# Shaping a minibinder for a DUF1795 protein

The target is a DUF1795 domain-containing protein from Nesterenkonia jeotgali.

Target sequence: MSSPNSYDHPRSAVILYAPPEWDFDDSGLDDGLVIGRAREPELMGFHPNVTLIQVPLDGEVQTPEATLAGQQQAEPGLQSALRDYRLLQLDYDEVGAQEVPGVMRSAAHTTEEGVPVTLHQWVARRSGVEVSMTVTFPTALLPDWINISWMMRSALEWKETAS

Starting binder sequence: MLTLEEIFEKFKEEFQKLREEGREEKSSKDGSSDSIKASIKYSRKMKRAFFEFVYEFKEELQKKLSDPKEIHEAYIEFLRYFFRNL

Modelled complex:
């Protein structure tokens, strides 16, 4: 069997890694969605989590510049959908163990339950797929979670897909 | 004992030193795809420094600001300064 804290499925473009004692829910995999969630809640009952979204591209340009432009266009929707949304950064970064050029978003918002959280989201396009990995944690725990989210970014493994 | 404002001023001083080093490195090179890689390298160096700072002062901040929402707002102010001036 694979490592107990990784998600690896034949229809996933990536292997997703998460901290120990997290669970994966891939009931949405047909729509490209995988959710990892800490088994134990943290501050204010919030479960830190990771959301993986994988979208097939139909000829879209796969450069980091095109990826950034797409994420800039997505900003109004995020601001509309997320309570108290505050964009902190949207800029280039490399995604995964293969260092695929893409973008990183850092933003703060408030959950429906009233928990102030920070998200770190990495987005890149490779081999006809756009992969988004979003790590969300309570903002008050920022010193504990910055490094965890960066390790998850660095561990994300892009597959040599057979298509 | 440092006040919250004194901690933030120490952060600004350390960040300004690192930023000046990074600006010199960035301005000495050209190339379009190389400029993205250089920008990422700079950003990661600065983010690592930010992490080390907030981690160093984590317990002192938690003693001063016991309410999670107050801690949240302090970290947001640090982050806004950091990214605005990166």
């Amino acid at each position: 069997m694979s490592s107990p804290n990784s998600y690896d499925h034949p229809r996933s473009a990536v292997i997703l890694y998460a901290p120990p004692e997290w669970d994966f829910d891939d009931s949405g995999l047909d729509d490209g969605l995988v959710i990892g969630r800490a088994r134990e809640p943290e501050l204010m009952g919030f479960h830190p989590n990771v959301t993986l979204i994988q979208v097939p591209l139909d000829g879209e340009v796969q450069t980091p510049e095109a990826t950034l432009a797409g994420q800039q266009q997505a900003e109004p929707g995020l601001q509309s959908a997320l309570r108290d949304y505050r964009l902190l950064q949207l800029d280039y970064d490399e995604v995964g163990a293969q260092e695929v050029p893409g973008v990183m978003r850092s933003a703060a918002h408030t959950t429906e339950e009233g928990v102030p959280v920070t998200l770190h989201q990495w987005v890149a396009r490779r081999s006809g797929v756009e992969v988004s990995m979003t790590v969300t944690f309570p903002t008050a725990l920022l010193p504990d979670w910055i490094n965890i989210s960066w390790m998850m970014r660095s561990a994300l493994e892009w597959k040599e897909t057979a298509s | 004992m440092l006040t919250l404002e004194e901690i933030f001023e120490k952060f600004k001083e350390e960040f300004q030193k690192l930023r000046e080093e990074g600006r010199e490195e960035k301005s000495s090179k050209d190339g379009s795809s190389d400029s993205i890689k250089a920008s990422i390298k700079y950003s990661r160096k600065m983010k690592r420094a930010f992490f080390e700072f907030v981690y160093e002062f984590k317990e002192e901040l938690q003693k001063k600001l016991s309410d999670p929402k107050e801690i949240h707002e302090a970290y947001i102010e640090f982050l806004r300064y950091f990214f605005r001036n990166l």

All structures and binding outcomes here are computational predictions, and none has been measured.

## The face of helix 2

Q: Which direction does predicted binding move with the binder substitutions Ile36→Val and Tyr55→Ser?

A: Downward, so the starting binder remains the reference, the design each mutant is built from and compared with. Val36 keeps its contact with target Tyr92 and adds Pro64 and Glu65. Farther along helix 2, the small Ser55 loses the tyrosine's contact with target Pro143, a plausible source of the decline.

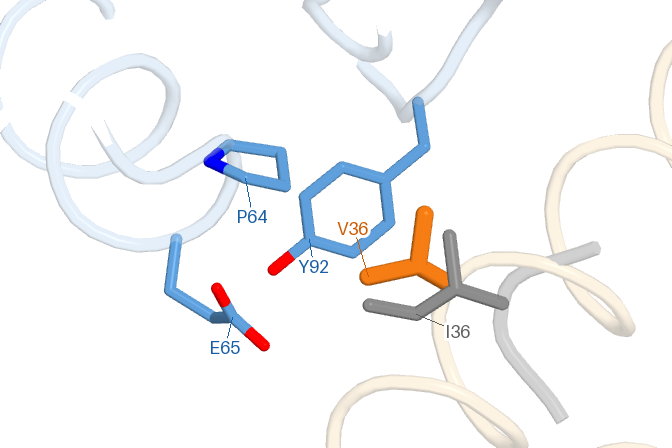
Ile36→Val beside target Pro64, Glu65 and Tyr92, with the old side chain gray, the new one orange and target residues blue. Each close-up shows one of several predicted models, with close polar atoms joined by dashes; a bond that most other predictions lack is treated as absent in the text.

Q: Do Lys47→Tyr and Arg48→Lys make this binder stickier to the target?

A: No, it is predicted to be less sticky. Tyr47 stays against target Trp150 but hydrogen-bonds to His120 instead of Gln89. Lys48 loses the arginine's contact with target Trp150, perhaps because lysine has no flat group to lay against the ring.

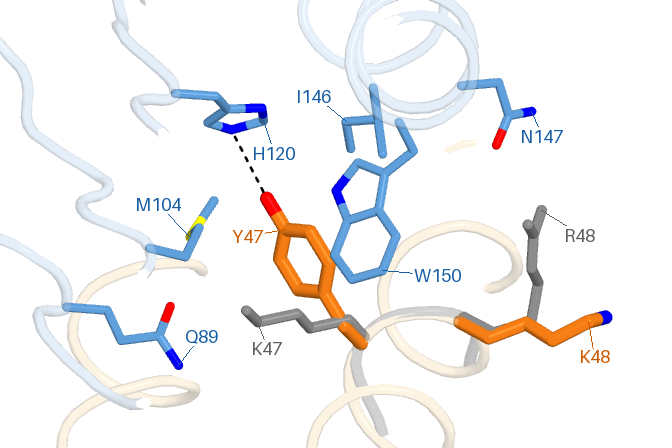
Lys47→Tyr and Arg48→Lys near target Gln89, His120 and Trp150.

## Across helices 2 and 3

Q: True or false: Glu73→Tyr with Phe83→Trp would boost the binder's affinity for the target.

A: False; predicted affinity falls sharply, and the mutant cannot be placed reliably on the target. In the reference's helix 3, Glu73 forms a salt bridge with target Arg86, while Phe83 rests against target Leu88 and Gln89. Either the lost charge or the bulkier ring could be responsible.

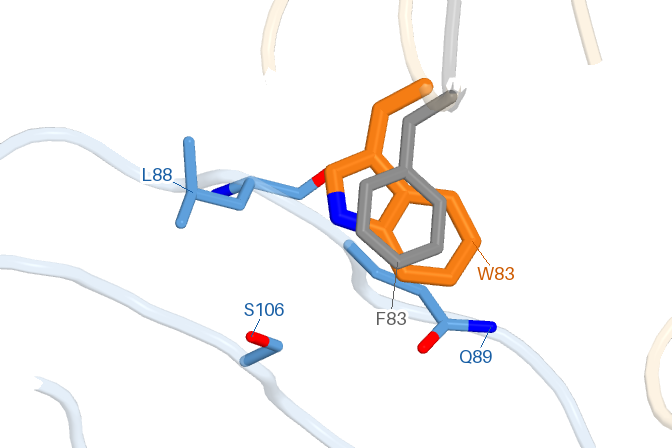
Phe83→Trp beside target Leu88, Gln89 and Ser106.

Q: Would you expect Ile36→Val and Ile71→Met to destabilise the binder–target complex?

A: No, modelled stability stays about the same, and the reference is kept. Val36 still meets target Tyr92, and Met71 still meets target Ala140. Both positions seem to tolerate these modest hydrophobic swaps, which strengthens the suspicion that Ser55 hurt the first mutant.

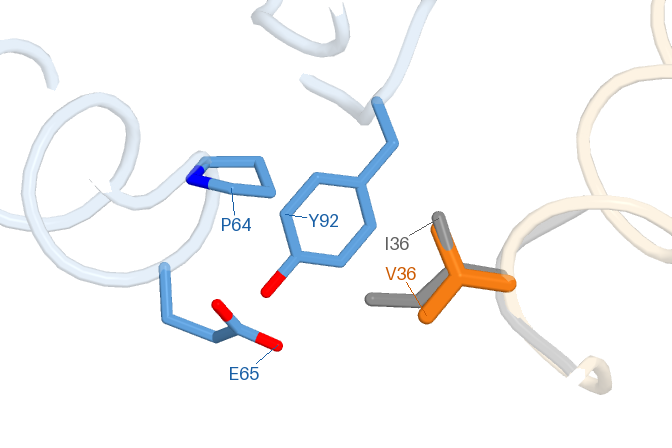
Ile36→Val with target Pro64, Glu65 and Tyr92.

Q: Which way does binding move with Ile40→Arg and Val54→Leu?

A: Downward, in the prediction. Ile40 lies along the target strand at Tyr92, Asp93 and Glu94, whereas Arg40 offers only a salt bridge to Glu94. Binder Ile36 and Arg44 also lose their contacts with that strand. Leu54 adds target Leu142 to its Pro143 contact, but the loosened strand may outweigh that.

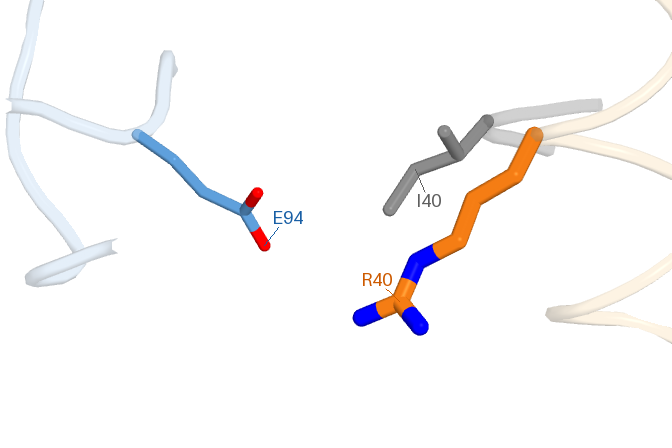
Ile40→Arg near target Glu94, with the old binder laid onto the new pose.

Q: Is the binder stickier with Arg44→Gly and Tyr75→Glu?

A: No, it is computed to be far less sticky, with no dependable binding geometry. Glycine removes the side chain that paired with target Asp93 and may weaken the helix. Glutamate puts a charge where Tyr75 covered the target's largely nonpolar patch of Thr139, Ala140, Leu142 and Pro143.

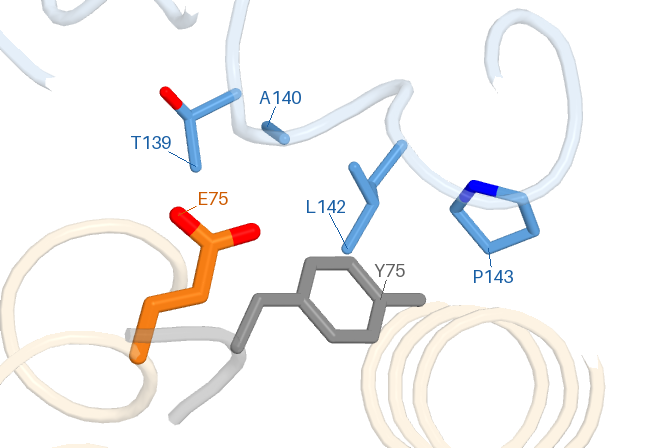
Tyr75→Glu laid onto the earlier design's pose, beside target Thr139, Ala140, Leu142 and Pro143.

Q: True or false: Phe51→Lys with Tyr55→Leu would raise affinity.

A: False; predicted affinity goes down. Phe51 spans Ile146, Asn147 and Trp150 on a target helix, and Lys51 no longer reaches the tryptophan. Leu55 only grazes target Pro143. Broad aromatic side chains probably cover this helix better than either replacement.

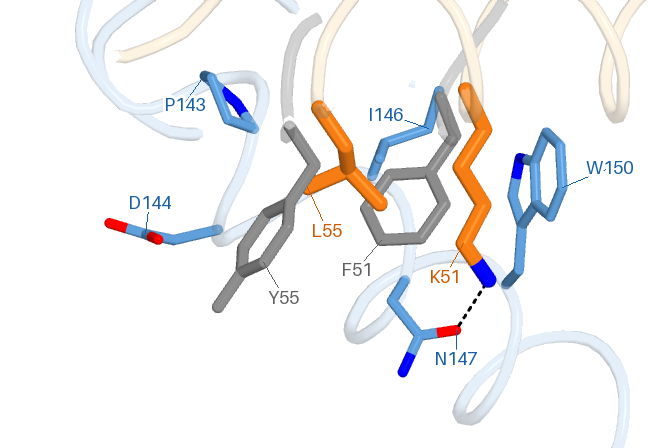
Phe51→Lys and Tyr55→Leu along target Pro143, Ile146, Asn147 and Trp150.

Q: Would you expect Arg44→Lys and Phe83→Arg to destabilise the complex?

A: Yes, the modelled complex is strongly destabilised. Lys44 forms a salt bridge with target Glu94, giving up arginine's bridge to Asp93 and its hydrogen bond to the Glu94 backbone. Arg83 hydrogen-bonds to the backbone of target Leu88 but loses Gln89. The new polar contacts apparently cannot replace the old fit.

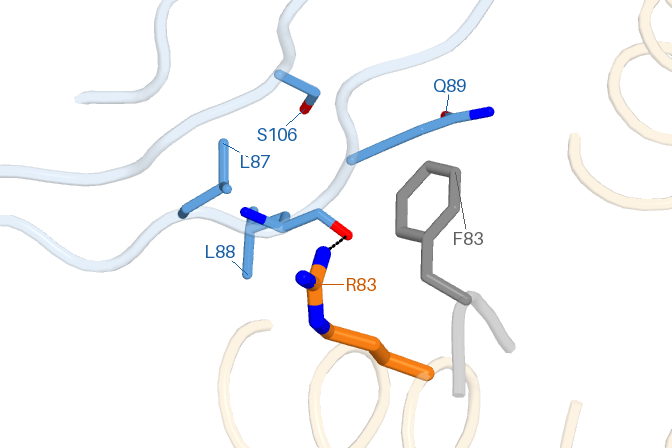
Phe83→Arg near target Leu87, Leu88, Gln89 and Ser106.

## Around target Pro143

Q: Which direction does binding move with Lys58→Leu and Tyr75→Leu?

A: Steeply downward, by prediction, and the binder's placement becomes uncertain. In the reference, both binder residues touch target Pro143, and Lys58 also pairs with target Asp144. Leucine cannot supply that salt bridge, and at position 75 it probably covers less surface than a ring.

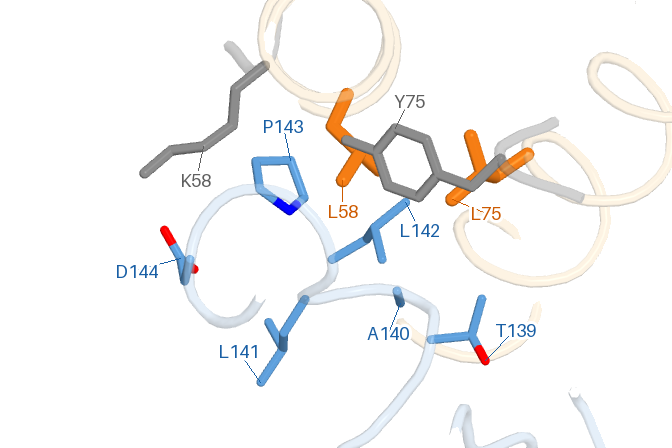
Lys58→Leu and Tyr75→Leu laid onto the earlier design's pose, beside target Thr139 through Asp144.

Q: Do Lys47→Met and Tyr75→Phe make the binder stickier?

A: No, it is predicted to be much less sticky, and no trustworthy pose emerges. Both swaps roughly preserve shape while removing a polar tip. Lys47 hydrogen-bonds to target Gln89 in the reference, so that loss may matter. Tyr75 shows no hydrogen bond to the target, and the contacts do not fully explain so large a drop.

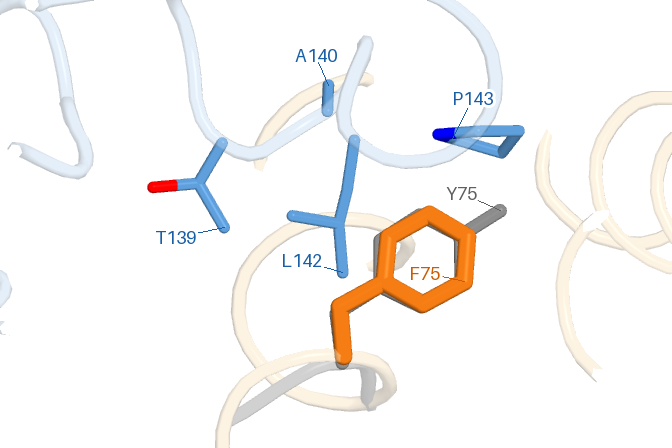
Tyr75→Phe beside target Thr139, Ala140, Leu142 and Pro143.

## Helix 3 and target Arg86

Q: True or false: Arg80→Glu with Phe83→Tyr would boost affinity.

A: True, predicted affinity goes up, and this mutant becomes the reference. Arg80 only brushes target Leu88, whereas Glu80 lies against target Arg86 and forms a salt bridge with it. Tyr83 keeps target Leu88 and Gln89 and adds Ser106. Charge pairing is an appealing explanation, though either substitution could contribute.

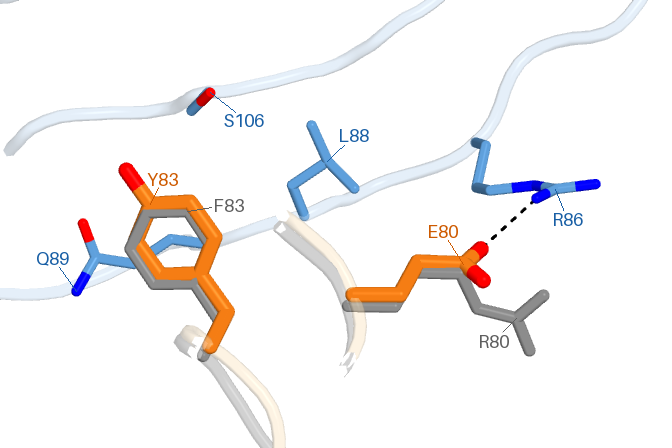
Arg80→Glu and Phe83→Tyr with target Arg86, Leu88, Gln89 and Ser106.

Q: Would you expect Ile36→Val and Glu80→Lys to destabilise the complex?

A: Yes, a large loss of stability is predicted. Lys80 gives up the salt bridge and brings a positive charge back near target Arg86, which binder Ile76 also stops touching. Val36 loses target Tyr92 this time. Since valine was tolerated in an earlier mutant, the charge reversal is the likelier cause.

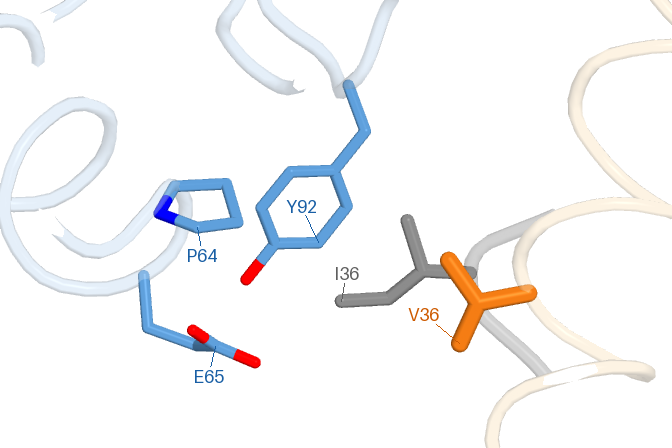
Ile36→Val shown with target Pro64, Glu65 and Tyr92.

Q: Which way does binding move with His72→Asn and Glu80→Tyr?

A: Downward, as computed. Asn72 keeps target Pro116 but loses the histidine's contact with Thr139. Tyr80 rests against target Arg86 and Leu88 without a salt bridge. This fits a preference for an acid at position 80, although the smaller side chain at 72 may share the blame.

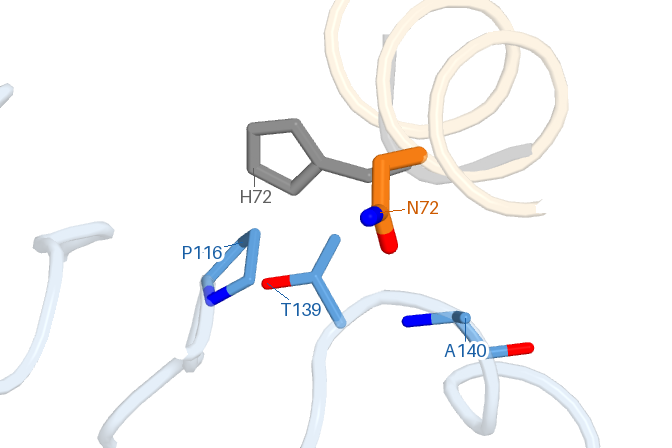
His72→Asn near target Pro116, Thr139 and Ala140.

## Helix 2 beside target Ala140 and Asp144

Q: Do Lys58→Trp and Leu86→Ser make the binder stickier?

A: No, the modelled binder is far less sticky. Trp58 stays against target Pro143 but cannot form the salt bridge to Asp144. Binder Phe50 also loses target Leu142 and Ile146, and Phe51 loses target Asn147. The binder's terminal Leu86 only skims target Gln89, so losing that contact seems the lesser problem.

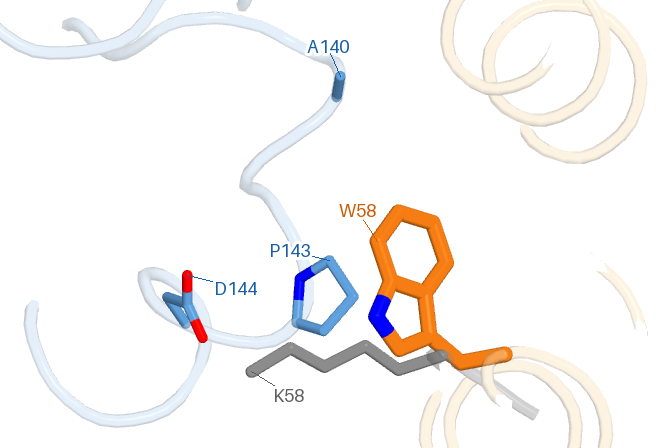
Lys58→Trp beside target Ala140, Pro143 and Asp144.

Q: True or false: Gln62→Tyr with Lys69→Arg would raise affinity.

A: True, computed affinity rises, and both substitutions join the reference. Neither original residue has a lasting target contact. Tyr62 now hydrogen-bonds to the backbone of target Ala140, in a loop, while Arg69 lightly brushes target Met44, Gly114 and Pro116. Binder Ile76 also gains target Leu88 and Ala108, although Tyr83 loses target Ser106. The benefit may come from extending the interface around an intact centre.

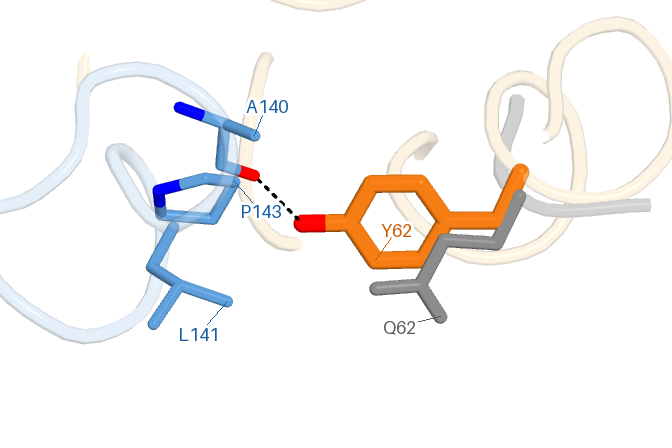
Gln62→Tyr near target Ala140, Leu141 and Pro143.

Q: Would you expect Ile40→Leu and Lys58→Tyr to destabilise the complex?

A: Yes, it is expected to be much less stable. Leu40 adds target Pro101, and Tyr58 gains target Ala140, Leu142 and a hydrogen bond to the Thr139 backbone. However, the salt bridge to target Asp144 disappears, as do binder Arg44's bonds to target Asp93 and Glu94. Those interactions seem to be worth more than the added contacts.

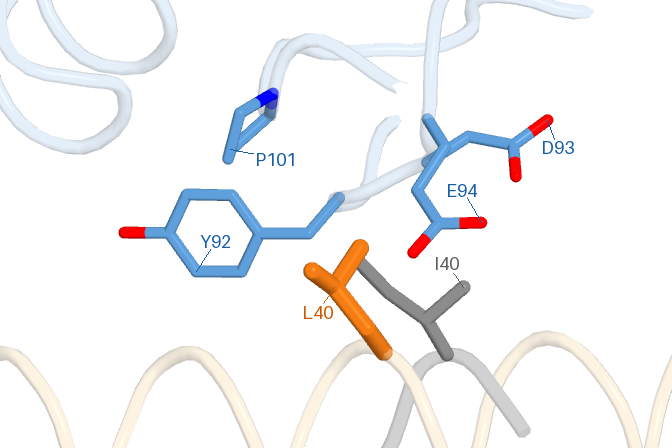
Ile40→Leu with target Tyr92, Asp93, Glu94 and Pro101.

## Along the target's strands

Q: Which direction does binding move with Ile40→Leu and Ile76→Val?

A: Nowhere; predicted binding stays about flat, and the reference is unchanged. Leu40 keeps target Tyr92 and Glu94, while Val76 trades target Leu88, Ala108 and Thr139 for Arg86. The tolerance of Leu40 here points toward Tyr58 as the previous mutant's main liability.

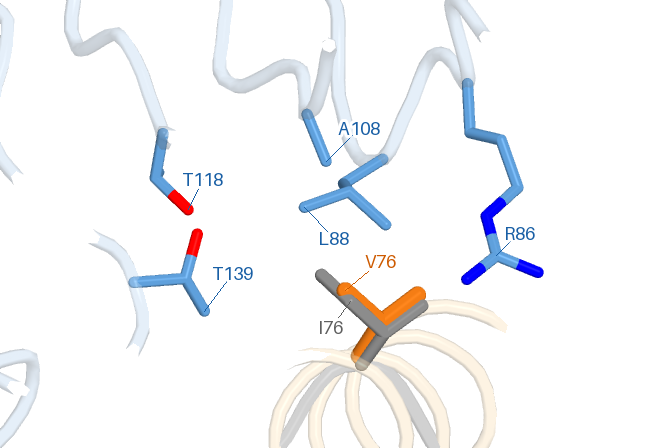
Ile76→Val among target Arg86, Leu88, Ala108 and Thr139.

Q: Do Ser39→Arg and Ser43→Leu make the binder stickier?

A: No, it is predicted to be about equally sticky, so neither is kept. The serines make little or no target contact, whereas Arg39 forms a salt bridge with target Asp91 and Leu43 leans against the same residue. The cost of stripping water from that aspartate may cancel the gain.

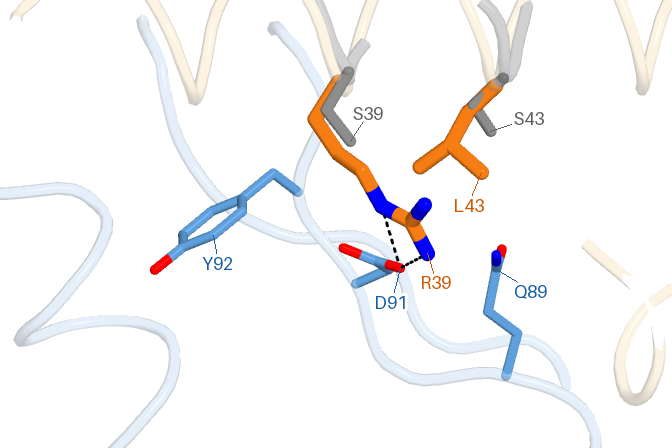
Ser39→Arg and Ser43→Leu near target Gln89, Asp91 and Tyr92.

## The whole interface

The best design carries Gln62→Tyr, Lys69→Arg, Arg80→Glu and Phe83→Tyr, and it is predicted to bind far better than the starting binder.

Final binder sequence: MLTLEEIFEKFKEEFQKLREEGREEKSSKDGSSDSIKASIKYSRKMKRAFFEFVYEFKEELYKKLSDPREIHEAYIEFLEYFYRNL

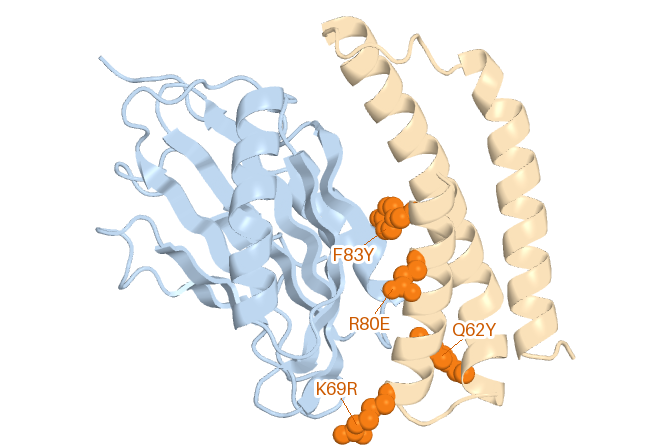
The final complex, with the target pale blue, the binder pale orange and side chains that differ from the start as orange spheres.

Because the substitutions come in pairs, preferences at single positions are inferences. The predictions favor aromatic and hydrophobic cover from target Thr139 to Trp150, supplied by binder Phe50, Phe51, Tyr55 and Tyr75. Binder His72 and Tyr62 add hydrogen bonds to the loop at one end of that stretch. Along the target's strands, they favor aliphatic side chains at binder positions 36 and 40, against target Tyr92, and tyrosine or phenylalanine at 83, against target Leu88.

Around that packing, the predictions favor matched polar partners. Binder Lys58 pairs with target Asp144, Arg44 with target Asp93, and Lys47 with target Gln89, while the binder acids Glu73 and Glu80 both engage target Arg86.

Conservative hydrophobic swaps at binder positions 36, 40, 71 and 76 can be tolerated. The predictions argue against replacing Tyr75, removing the charge at 58, placing a positive charge at 80, or giving up the rings at 51 and 55. On this target, they favor adding contacts only where the existing aromatic cover and salt bridges survive.